# Fitting a minibinder to the surface of SdhE

The surface to be covered on the target, FAD assembly factor SdhE from Rhodospirillales, is a helix face bearing aromatic rings and lysines, together with nearby loops. The binder is a 74-residue helical miniprotein. All structures and outcomes here are computed predictions, not laboratory measurements.

Target sequence: MADATYLRKKLLFQCQHRGTRELDLVLGPFAQANLETMDRDELLALAAFLNEPDPDIYDWLTGHTTLPDRLRSPAIDRLVALGRARLGGQG

Starting binder: SDIWDEFDWDYAERAIDELDSDLDEDEFLDLSLILFDNLMERNGLTDEDYERYLREFKRRLRRIMRRFRRRRAQ

Co-folded model of the target and the binder:
């Protein structure tokens, strides 16, 4: 409850400050649209996803590689779908 | 030569200044250190340089913390 408030603020900050323009096009808007309605399990799934190296995140969001099963959840599947719509489609 | 040429101090200060005023000081420091570690990694800076950059970051952070506290008081 109180922990989720900080976790949302932390995740928003992390999504907005990855430092690559391609990731900012996906992560920032996703966080702004979704963080307020995500439950704790979804927030933790996003935290785990964001802990992966940026090159791996980029490859998953563009569709160059497949998202590992250990990172899958409904929220992350939505994030990857957004990435493919905005960055991907061409391999 | 100069460690500051490779680290984007202006970007770091702006990002930290934008942090939510609802954060307490421990949360503010936690996020500030996360940003610092990300910038070290992004710039390819080694463990050898870590302590030098951290000292400068802490020096700048005192100034930024005063601004953060002022924002919280408003």
């Amino acid at each position: 409850m109180a922990d989720a408030t900080y976790l949302r603020k932390k995740l928003l900050f992390q999504c907005q400050h990855r430092g690559t323009r391609e990731l900012d096009l996906v992560l920032g808007p996703f966080a702004q649209a979704n963080l307020e309605t995500m439950d704790r399990d979804e927030l933790l799934a996003l935290a785990a996803f964001l802990n992966e190296p940026d090159p791996d995140i980029y490859d998953w969001l563009t569709g160059h590689t497949t998202l590992p099963d250990r990172l899958r959840s409904p929220a992350i599947d939505r994030l990857v779908a957004l990435g493919r719509a905005r960055l991907g489609g061409q391999g | 030569s100069d460690i500051w040429d490779e680290f984007d101090w202006d970007y770091a200060e702006r990002a930290i200044d934008e942090l939510d005023s609802d954060l307490d000081e421990d949360e503010f420091l936690d996020l500030s250190l996360i940003l610092f570690d990300n910038l070290m990694e992004r710039n390819g800076l080694t463990d050898e340089d870590y302590e030098r950059y951290l000292r400068e970051f802490k020096r700048r952070l005192r100034r930024i913390m005063r601004r953060f506290r002022r924002r919280r008081a408003q």

At the start, binder Ala15, Leu19, Leu31 and Leu35 gather around target Phe13, while binder Leu23, Glu27, Asp30 and Leu31 meet target Tyr6. Binder Asp20 and Asp22 form salt bridges with target Lys9. Each step mutates the binder, beginning from the best design so far, and is compared with that design.

## The aromatic face and its surroundings

Q: Step 1 makes L19V and E27T. Binder Leu19, in helix 1, rests on target Phe13, and binder Glu27, in helix 2, on target Tyr6. Is the variant predicted to bind more strongly?

A: No, it appears to bind more weakly, and it is dropped. It cannot be placed reliably on the target. Both replacements are shorter and beta-branched, which may cost reach and helix stability.

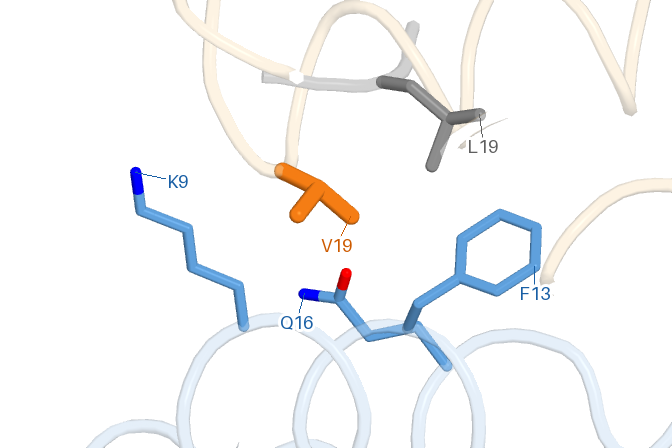
L19V laid onto the earlier pose, with the old side chain gray, the new one orange, and target Lys9, Phe13 and Gln16 blue. The close-ups each come from a single predicted structure, whose polar contacts are dashed; the text goes by what most predictions agree on, which may be fewer bonds.

Q: Step 2 makes L39F at a helix 2 position with no lasting target contact. What is the predicted effect on binding?

A: Positive, and strongly so; L39F is carried forward. Phe39 makes no lasting contact either, but binder Ile16 and Ile34 now reach target Phe13, and binder Leu19 reaches target Lys9. Binder Asp22 loses its salt bridge, and binder Leu31 leaves target Tyr6. The larger ring may improve the binder's internal packing and so reposition its binding face.

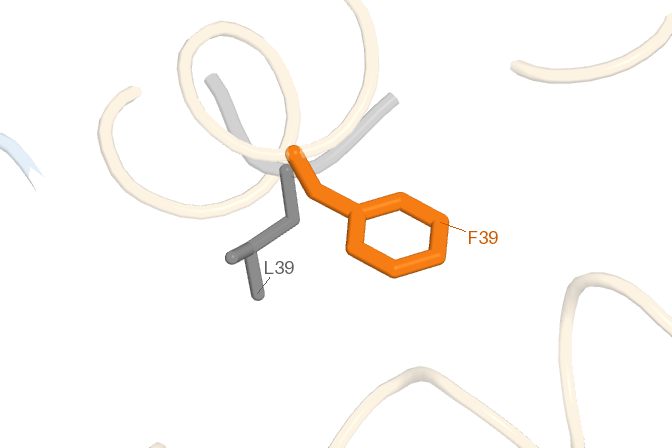
L39F, with no target residue close enough to draw.

Q: Step 3 combines A15L, E27I and D30W. Binder Ala15 touches target Phe13, and binder Glu27 touches target Tyr6. Binder Asp30 hydrogen-bonds to that tyrosine and pairs with target Lys10. What happens to predicted binding?

A: It likely falls sharply, and the variant is discarded. No dependable complex emerges. Crowding at the aromatic rings and loss of the salt bridge are both plausible causes.

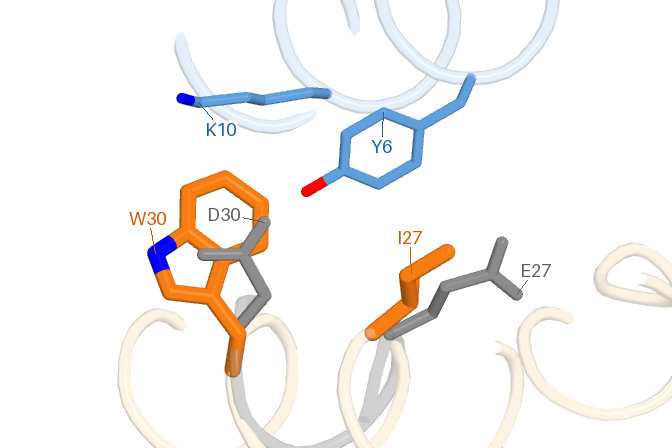
D30W and E27I beside target Tyr6 and Lys10.

Q: Step 4 makes L19D, E27M and I34Y. Binder Leu19 contacts target Lys9 and Phe13, binder Glu27 target Tyr6, and binder Ile34 target Lys10, Phe13 and Gln14. Is the variant expected to keep, gain or lose binding?

A: It is expected to lose a great deal, and it is set aside. Its placement is uncertain. A charge beside a hydrophobic ring could be costly, although the mutations cannot be judged separately.

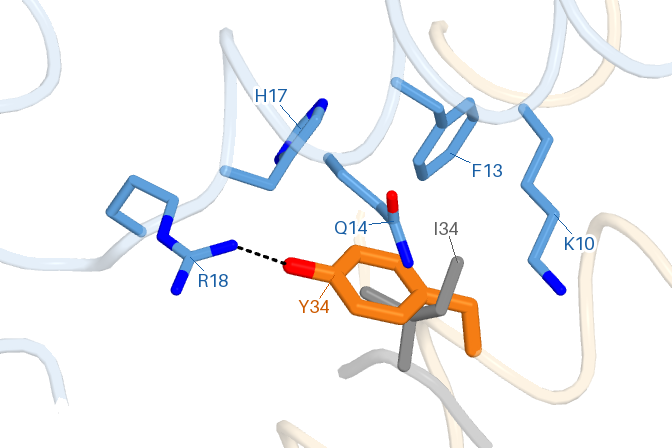
I34Y with target Lys10, Phe13, Gln14, His17 and Arg18.

Q: Step 5 pairs F39L with E41R in helix 2. Binder Phe39 has no regular target partner, while binder Glu41 hydrogen-bonds to the backbone of target Asp54, close to its negative charge. Does the pair bring about stronger predicted binding?

A: No, modelled binding weakens greatly, so Phe39 and Glu41 stay. There is no trustworthy arrangement to inspect, but undoing step 2 is a likely contributor.

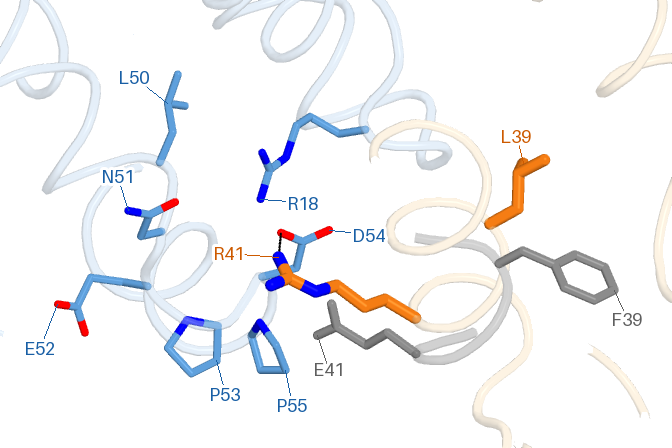
E41R and F39L, with target Arg18 and Leu50 through Pro55.

Q: Step 6 swaps in L19Q, E27N and L35F. Binder Leu19 lies against target Lys9 and Phe13, binder Glu27 against target Tyr6, and binder Leu35 against target Phe13 and His17. Would that be an upgrade for predicted binding?

A: No, it is a large predicted downgrade and is not kept. The binder finds no convincing position. Added polarity and bulk around target Phe13 may spoil a close hydrophobic fit.

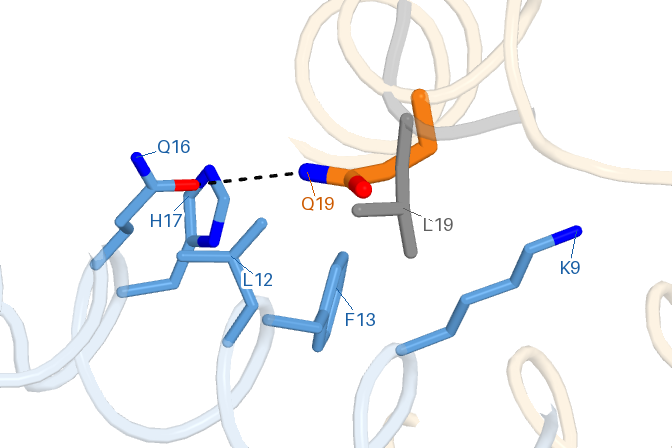
L19Q near target Lys9, Leu12, Phe13, Gln16 and His17.

## Between the target's Asp54 edge and Phe13

Q: Step 7 makes D37N, E41R and I64P. Binder Asp37, in helix 2, and Ile64, in helix 3, lack regular target contacts, while binder Glu41 bonds to the backbone of target Asp54. Is this variant predicted to bind more strongly?

A: No, it appears comparable, and the best design so far stands. Binder Arg41 loses the backbone bond and approaches target Arg18, perhaps trading one repulsion for another. Binder Leu31 shifts from target Phe13 to Tyr6, and binder Ile16 and Leu19 lose the contacts gained in step 2. Since Arg41 is tolerated here, F39L looks the likelier cause of step 5's loss.

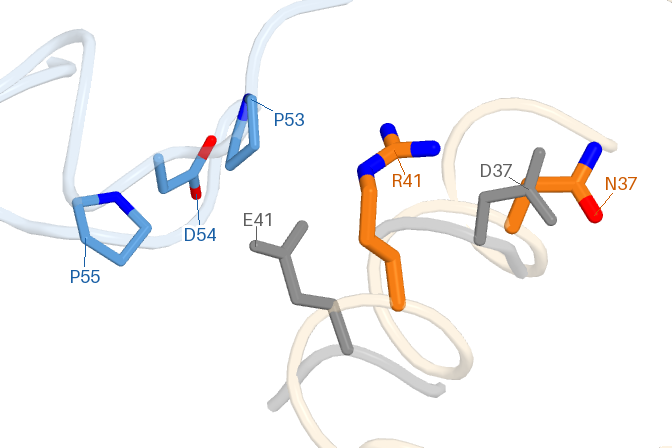
E41R and D37N with target Pro53, Asp54 and Pro55.

Q: Step 8 makes L23A and E41N. Binder Leu23, in a loop, leans on target Tyr6, and binder Glu41 bonds to the backbone of target Asp54. What is the computed effect on binding?

A: Negative, and the pair is dropped. Binder Ala23 loses touch with the target. Binder Asn41 bonds to the backbones of target Leu50 and Asp54, binder Asn38 bonds to target Gln14 and Arg18, and binder Glu27 pairs with target Lys9. These polar gains may fail to repay the lost hydrophobic cover, since polar groups must shed water to meet.

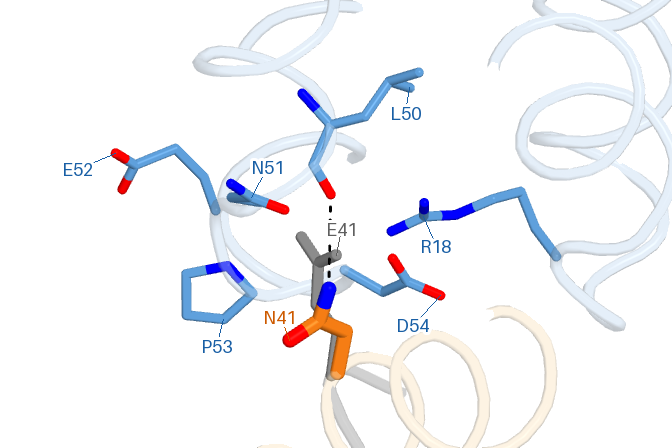
E41N, with the old binder laid onto the new pose, near target Arg18 and Leu50 through Asp54.

Q: Step 9 makes L19W and E41K. Binder Leu19 touches target Lys9 and Phe13, and binder Glu41 holds the backbone of target Asp54. What happens to modelled binding?

A: It likely drops steeply, and neither mutation is kept. The complex is too uncertain to read. Tryptophan may be too bulky here, and lysine cannot accept a hydrogen bond as glutamate can.

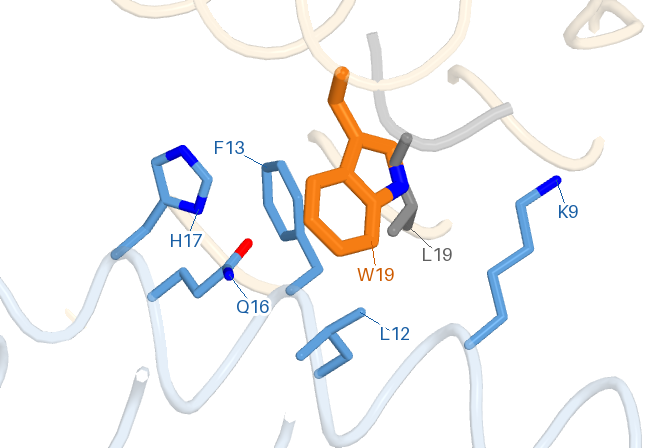
L19W near target Lys9, Leu12, Phe13, Gln16 and His17.

Q: Step 10 makes I34Y alone. Binder Ile34, in helix 2, sits against target Lys10, Phe13 and Gln14. Should we expect binding to be kept, gained or lost?

A: A loss is predicted, so Ile34 stays. The tyrosine retains target Phe13 and Gln14, reaches His17, and hydrogen-bonds to Arg18 and the Gln14 backbone, but leaves Lys10. Compact isoleucine probably fits better, even without those hydrogen bonds.

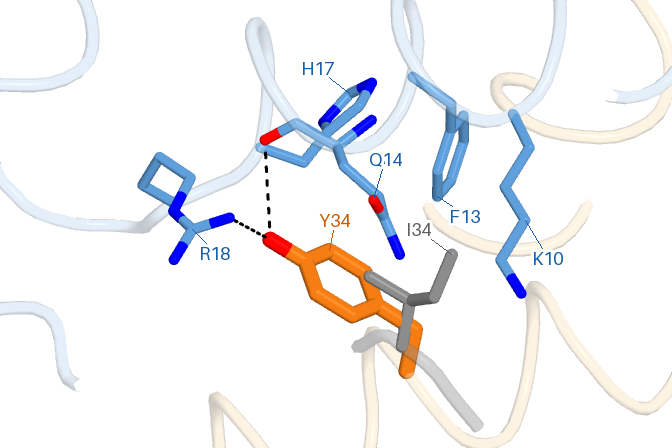
I34Y among target Lys10, Phe13, Gln14, His17 and Arg18.

## The scaffold behind the interface

Q: Step 11 makes W9F and D17E in helix 1, where neither binder residue consistently touches the target. Do they bring about stronger predicted binding?

A: No, computed binding roughly matches the best design so far, which is retained. The new residues also stay clear of the target, and binder Ala15 slips off target Phe13. Both mutations preserve their side chain's character, which may explain the even result.

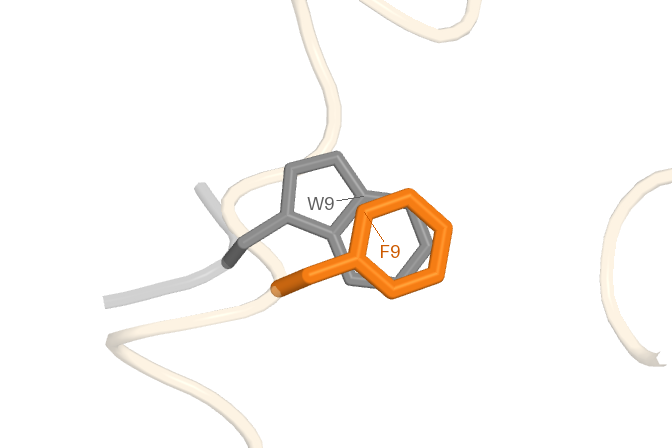
W9F, with no target residue within drawing range.

Q: Step 12 swaps in L61A and I64P, replacing helix 3 residues that have no sustained target contact. Would that be an upgrade for predicted binding?

A: Yes, an upgrade is predicted, and both are carried forward. Neither new residue engages the target, but binder Glu41 is no longer close to the like charge of target Asp54. Proline usually disrupts helices, so the scaffold may shift; the contacts offer no firm explanation.

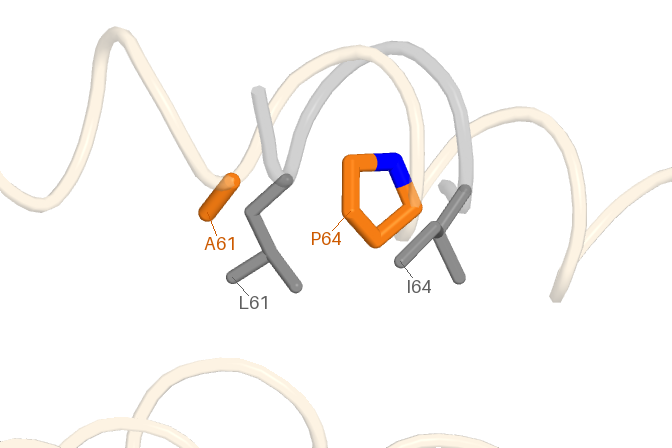
L61A and I64P, with no target residue near enough to show.

Q: Step 13 makes S21P in a loop, plus D49N and F68Y in helix 3. None of the original residues holds a target contact. Is the variant predicted to bind more strongly?

A: Yes, it appears to, and all three are kept. They add no direct contacts, and binder Glu41 again nears the charge of target Asp54, so that repulsion seems not to be decisive. Proline might stiffen the loop, but its contribution is not isolated.

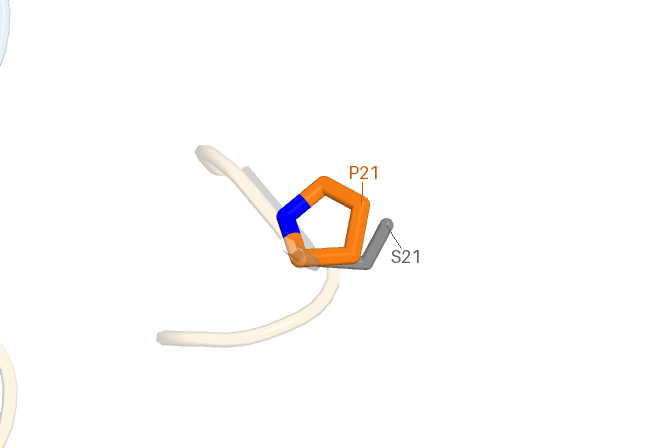
S21P, with no target residue close enough to appear.

Q: Step 14 makes A12L in helix 1 and T46F in a loop, both at positions without regular target partners. What is the expected effect on binding?

A: Positive, and both join the best design so far. Neither settles against the target, though binder Asp30 gains packing against target Tyr6. The larger hydrophobic side chains may brace the binder's own fold.

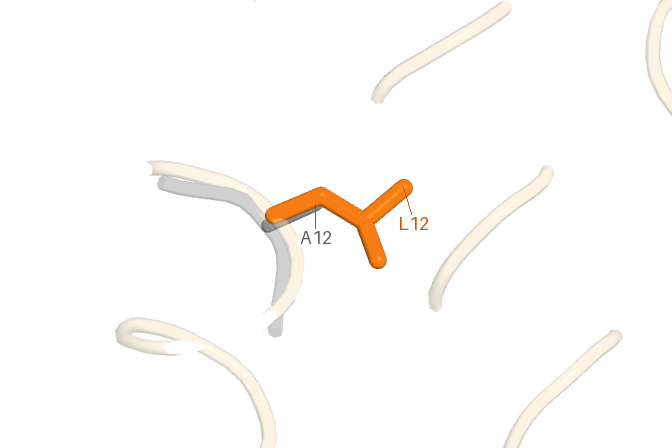
A12L, with no target residue in drawing range.

## The target face from Tyr6 to Gly19

Q: Step 15 makes L31F and I34Y in helix 2. Binder Leu31 touches target Tyr6, Lys10 and Phe13, and binder Ile34 touches target Lys10, Phe13 and Gln14. What happens to predicted binding?

A: It likely goes down, and the pair is discarded. Both rings keep those partners, and target Tyr6 gains a backbone hydrogen bond with binder Phe31 and contact with binder Leu19. However, binder Tyr11 loses its bond to target His17, and binder Ile16 and Asp30 lose packing against target Phe13 and Lys10, respectively. The extra bulk may displace neighbors.

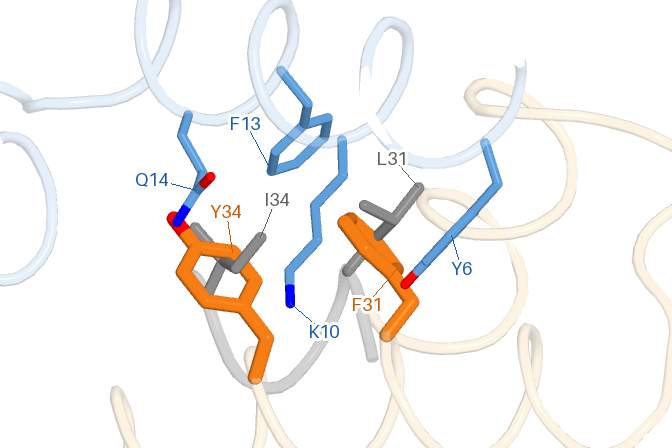
L31F and I34Y with target Tyr6, Lys10, Phe13 and Gln14.

Q: Step 16 makes I16L and E27M. Binder Ile16, in helix 1, touches target Phe13, while binder Glu27 meets target Tyr6 through packing and a backbone hydrogen bond. Is the variant expected to keep, gain or lose binding?

A: A heavy loss is expected, and it is not kept. Both replacements still touch their rings, but that hydrogen bond disappears. So do binder Glu41's bond to target Asp54 and binder Asp30's packing against target Lys10. Modest changes in shape or charge may shift helix 2 along its length.

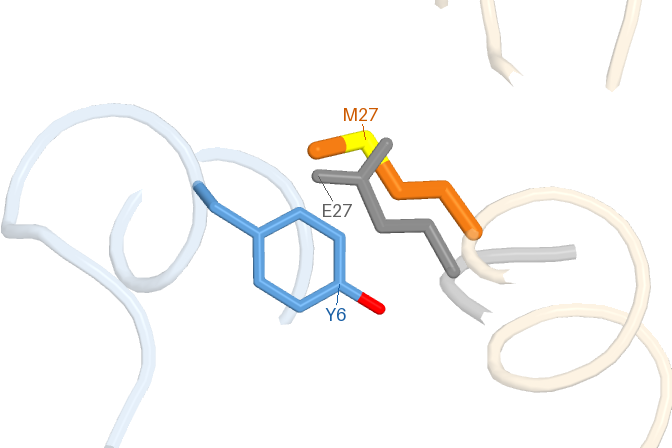
E27M beside target Tyr6.

Q: Step 17 makes A15R, where binder Ala15 in helix 1 nestles against target Phe13. Does it bring about stronger modelled binding?

A: No, predicted binding weakens greatly, so Ala15 stays. The arginine only grazes target Phe13, Gln16 and His17, and binder Glu41 loses its bond to target Asp54. The space probably suits a small nonpolar side chain, which also agrees with step 3.

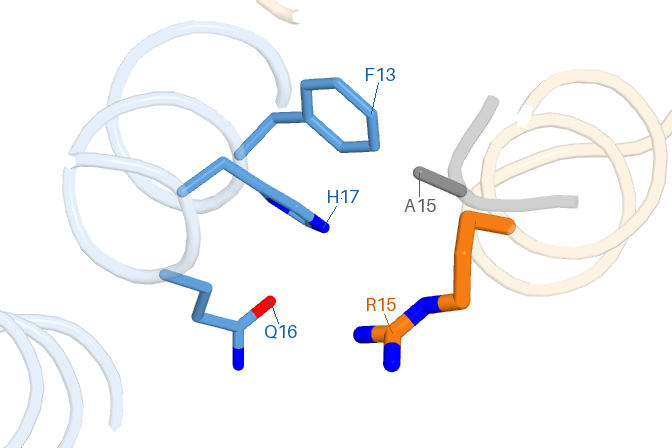
A15R near target Phe13, Gln16 and His17.

Q: Step 18 swaps in N38D. Binder Asn38, in helix 2, hydrogen-bonds to the backbone of target His17. Would that be an upgrade for predicted binding?

A: No, it is a severe predicted downgrade, and Asn38 stays. The aspartate merely brushes target Arg18 and Gly19, and binder Glu41 loses its bond to target Asp54. Asparagine probably donates a hydrogen bond to a backbone carbonyl, which negatively charged aspartate cannot do.

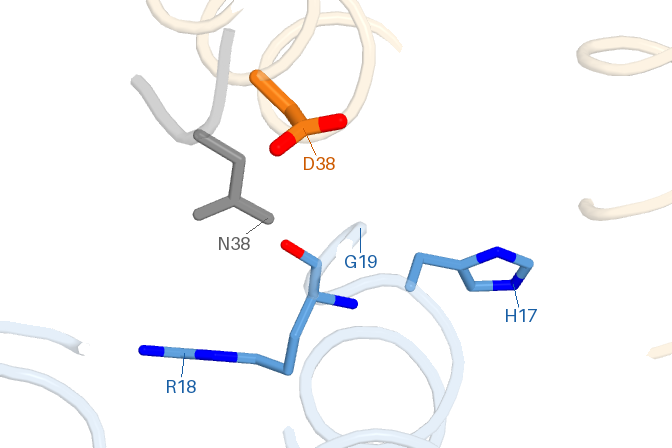
N38D near target His17, Arg18 and Gly19.

Q: Step 19 makes D30Y and L31F. Binder Asp30 lies against target Tyr6 and Lys10, with a hydrogen bond to the first and a salt bridge to the second. Binder Leu31 touches both, plus target Phe13. Is the variant predicted to bind more strongly?

A: No, it appears to bind far more weakly and is dropped. Binder Tyr30 hydrogen-bonds to target Lys10 but gives up the salt bridge and target Tyr6, while binder Ile34 leaves that lysine. Binder Phe31, Asn38 and Arg42 add packing against target Lys9, Arg18 and Gly19, respectively, apparently too little to offset the lost pairing or added bulk.

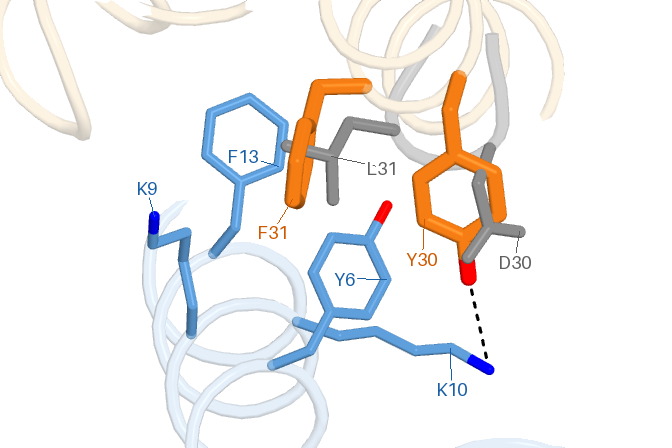
L31F and D30Y with target Tyr6, Lys9, Lys10 and Phe13.

## The whole interface

The best design overall comes from step 14. It carries A12L, S21P, L39F, T46F, D49N, L61A, I64P and F68Y, and is predicted to bind far better than the start, with a confidently modelled interface.

Final binder: SDIWDEFDWDYLERAIDELDPDLDEDEFLDLSLILFDNFMERNGLFDENYERYLREFKRRARRPMRRYRRRRAQ

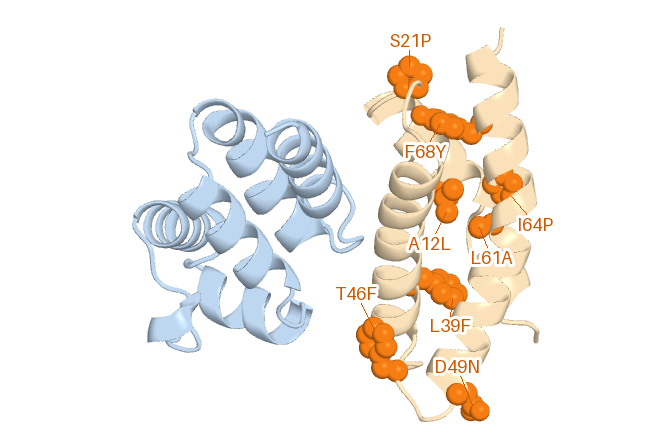
The final complex, with the target pale blue, the binder pale orange, and side chains that differ from the start as orange spheres.

The predictions favor a compact aliphatic cradle for target Phe13: small Ala15 on the binder, alongside Ile16, Leu19, Leu31, Ile34 and Leu35. They also favor binder Leu23, Glu27 and Asp30 around target Tyr6, and acidic binder Asp20 and Asp30 opposite target Lys9 and Lys10. Hydrogen bonds secure the other end. Binder Tyr11 meets target His17, while binder Asn38, Glu41 and Arg42 meet the backbones of target His17, Asp54 and Arg18, respectively. The neutral amide at binder position 38 appears especially important.

The predictions disfavor bulky or charged replacements around target Phe13, and variants that give up the binder's Asp30 salt bridge or Leu23 contact, although much of this evidence comes from combined mutations. Every retained mutation lies at a position without lasting target contact. The favored approach is therefore to preserve the close-fitting face and adjust the scaffold that supports it.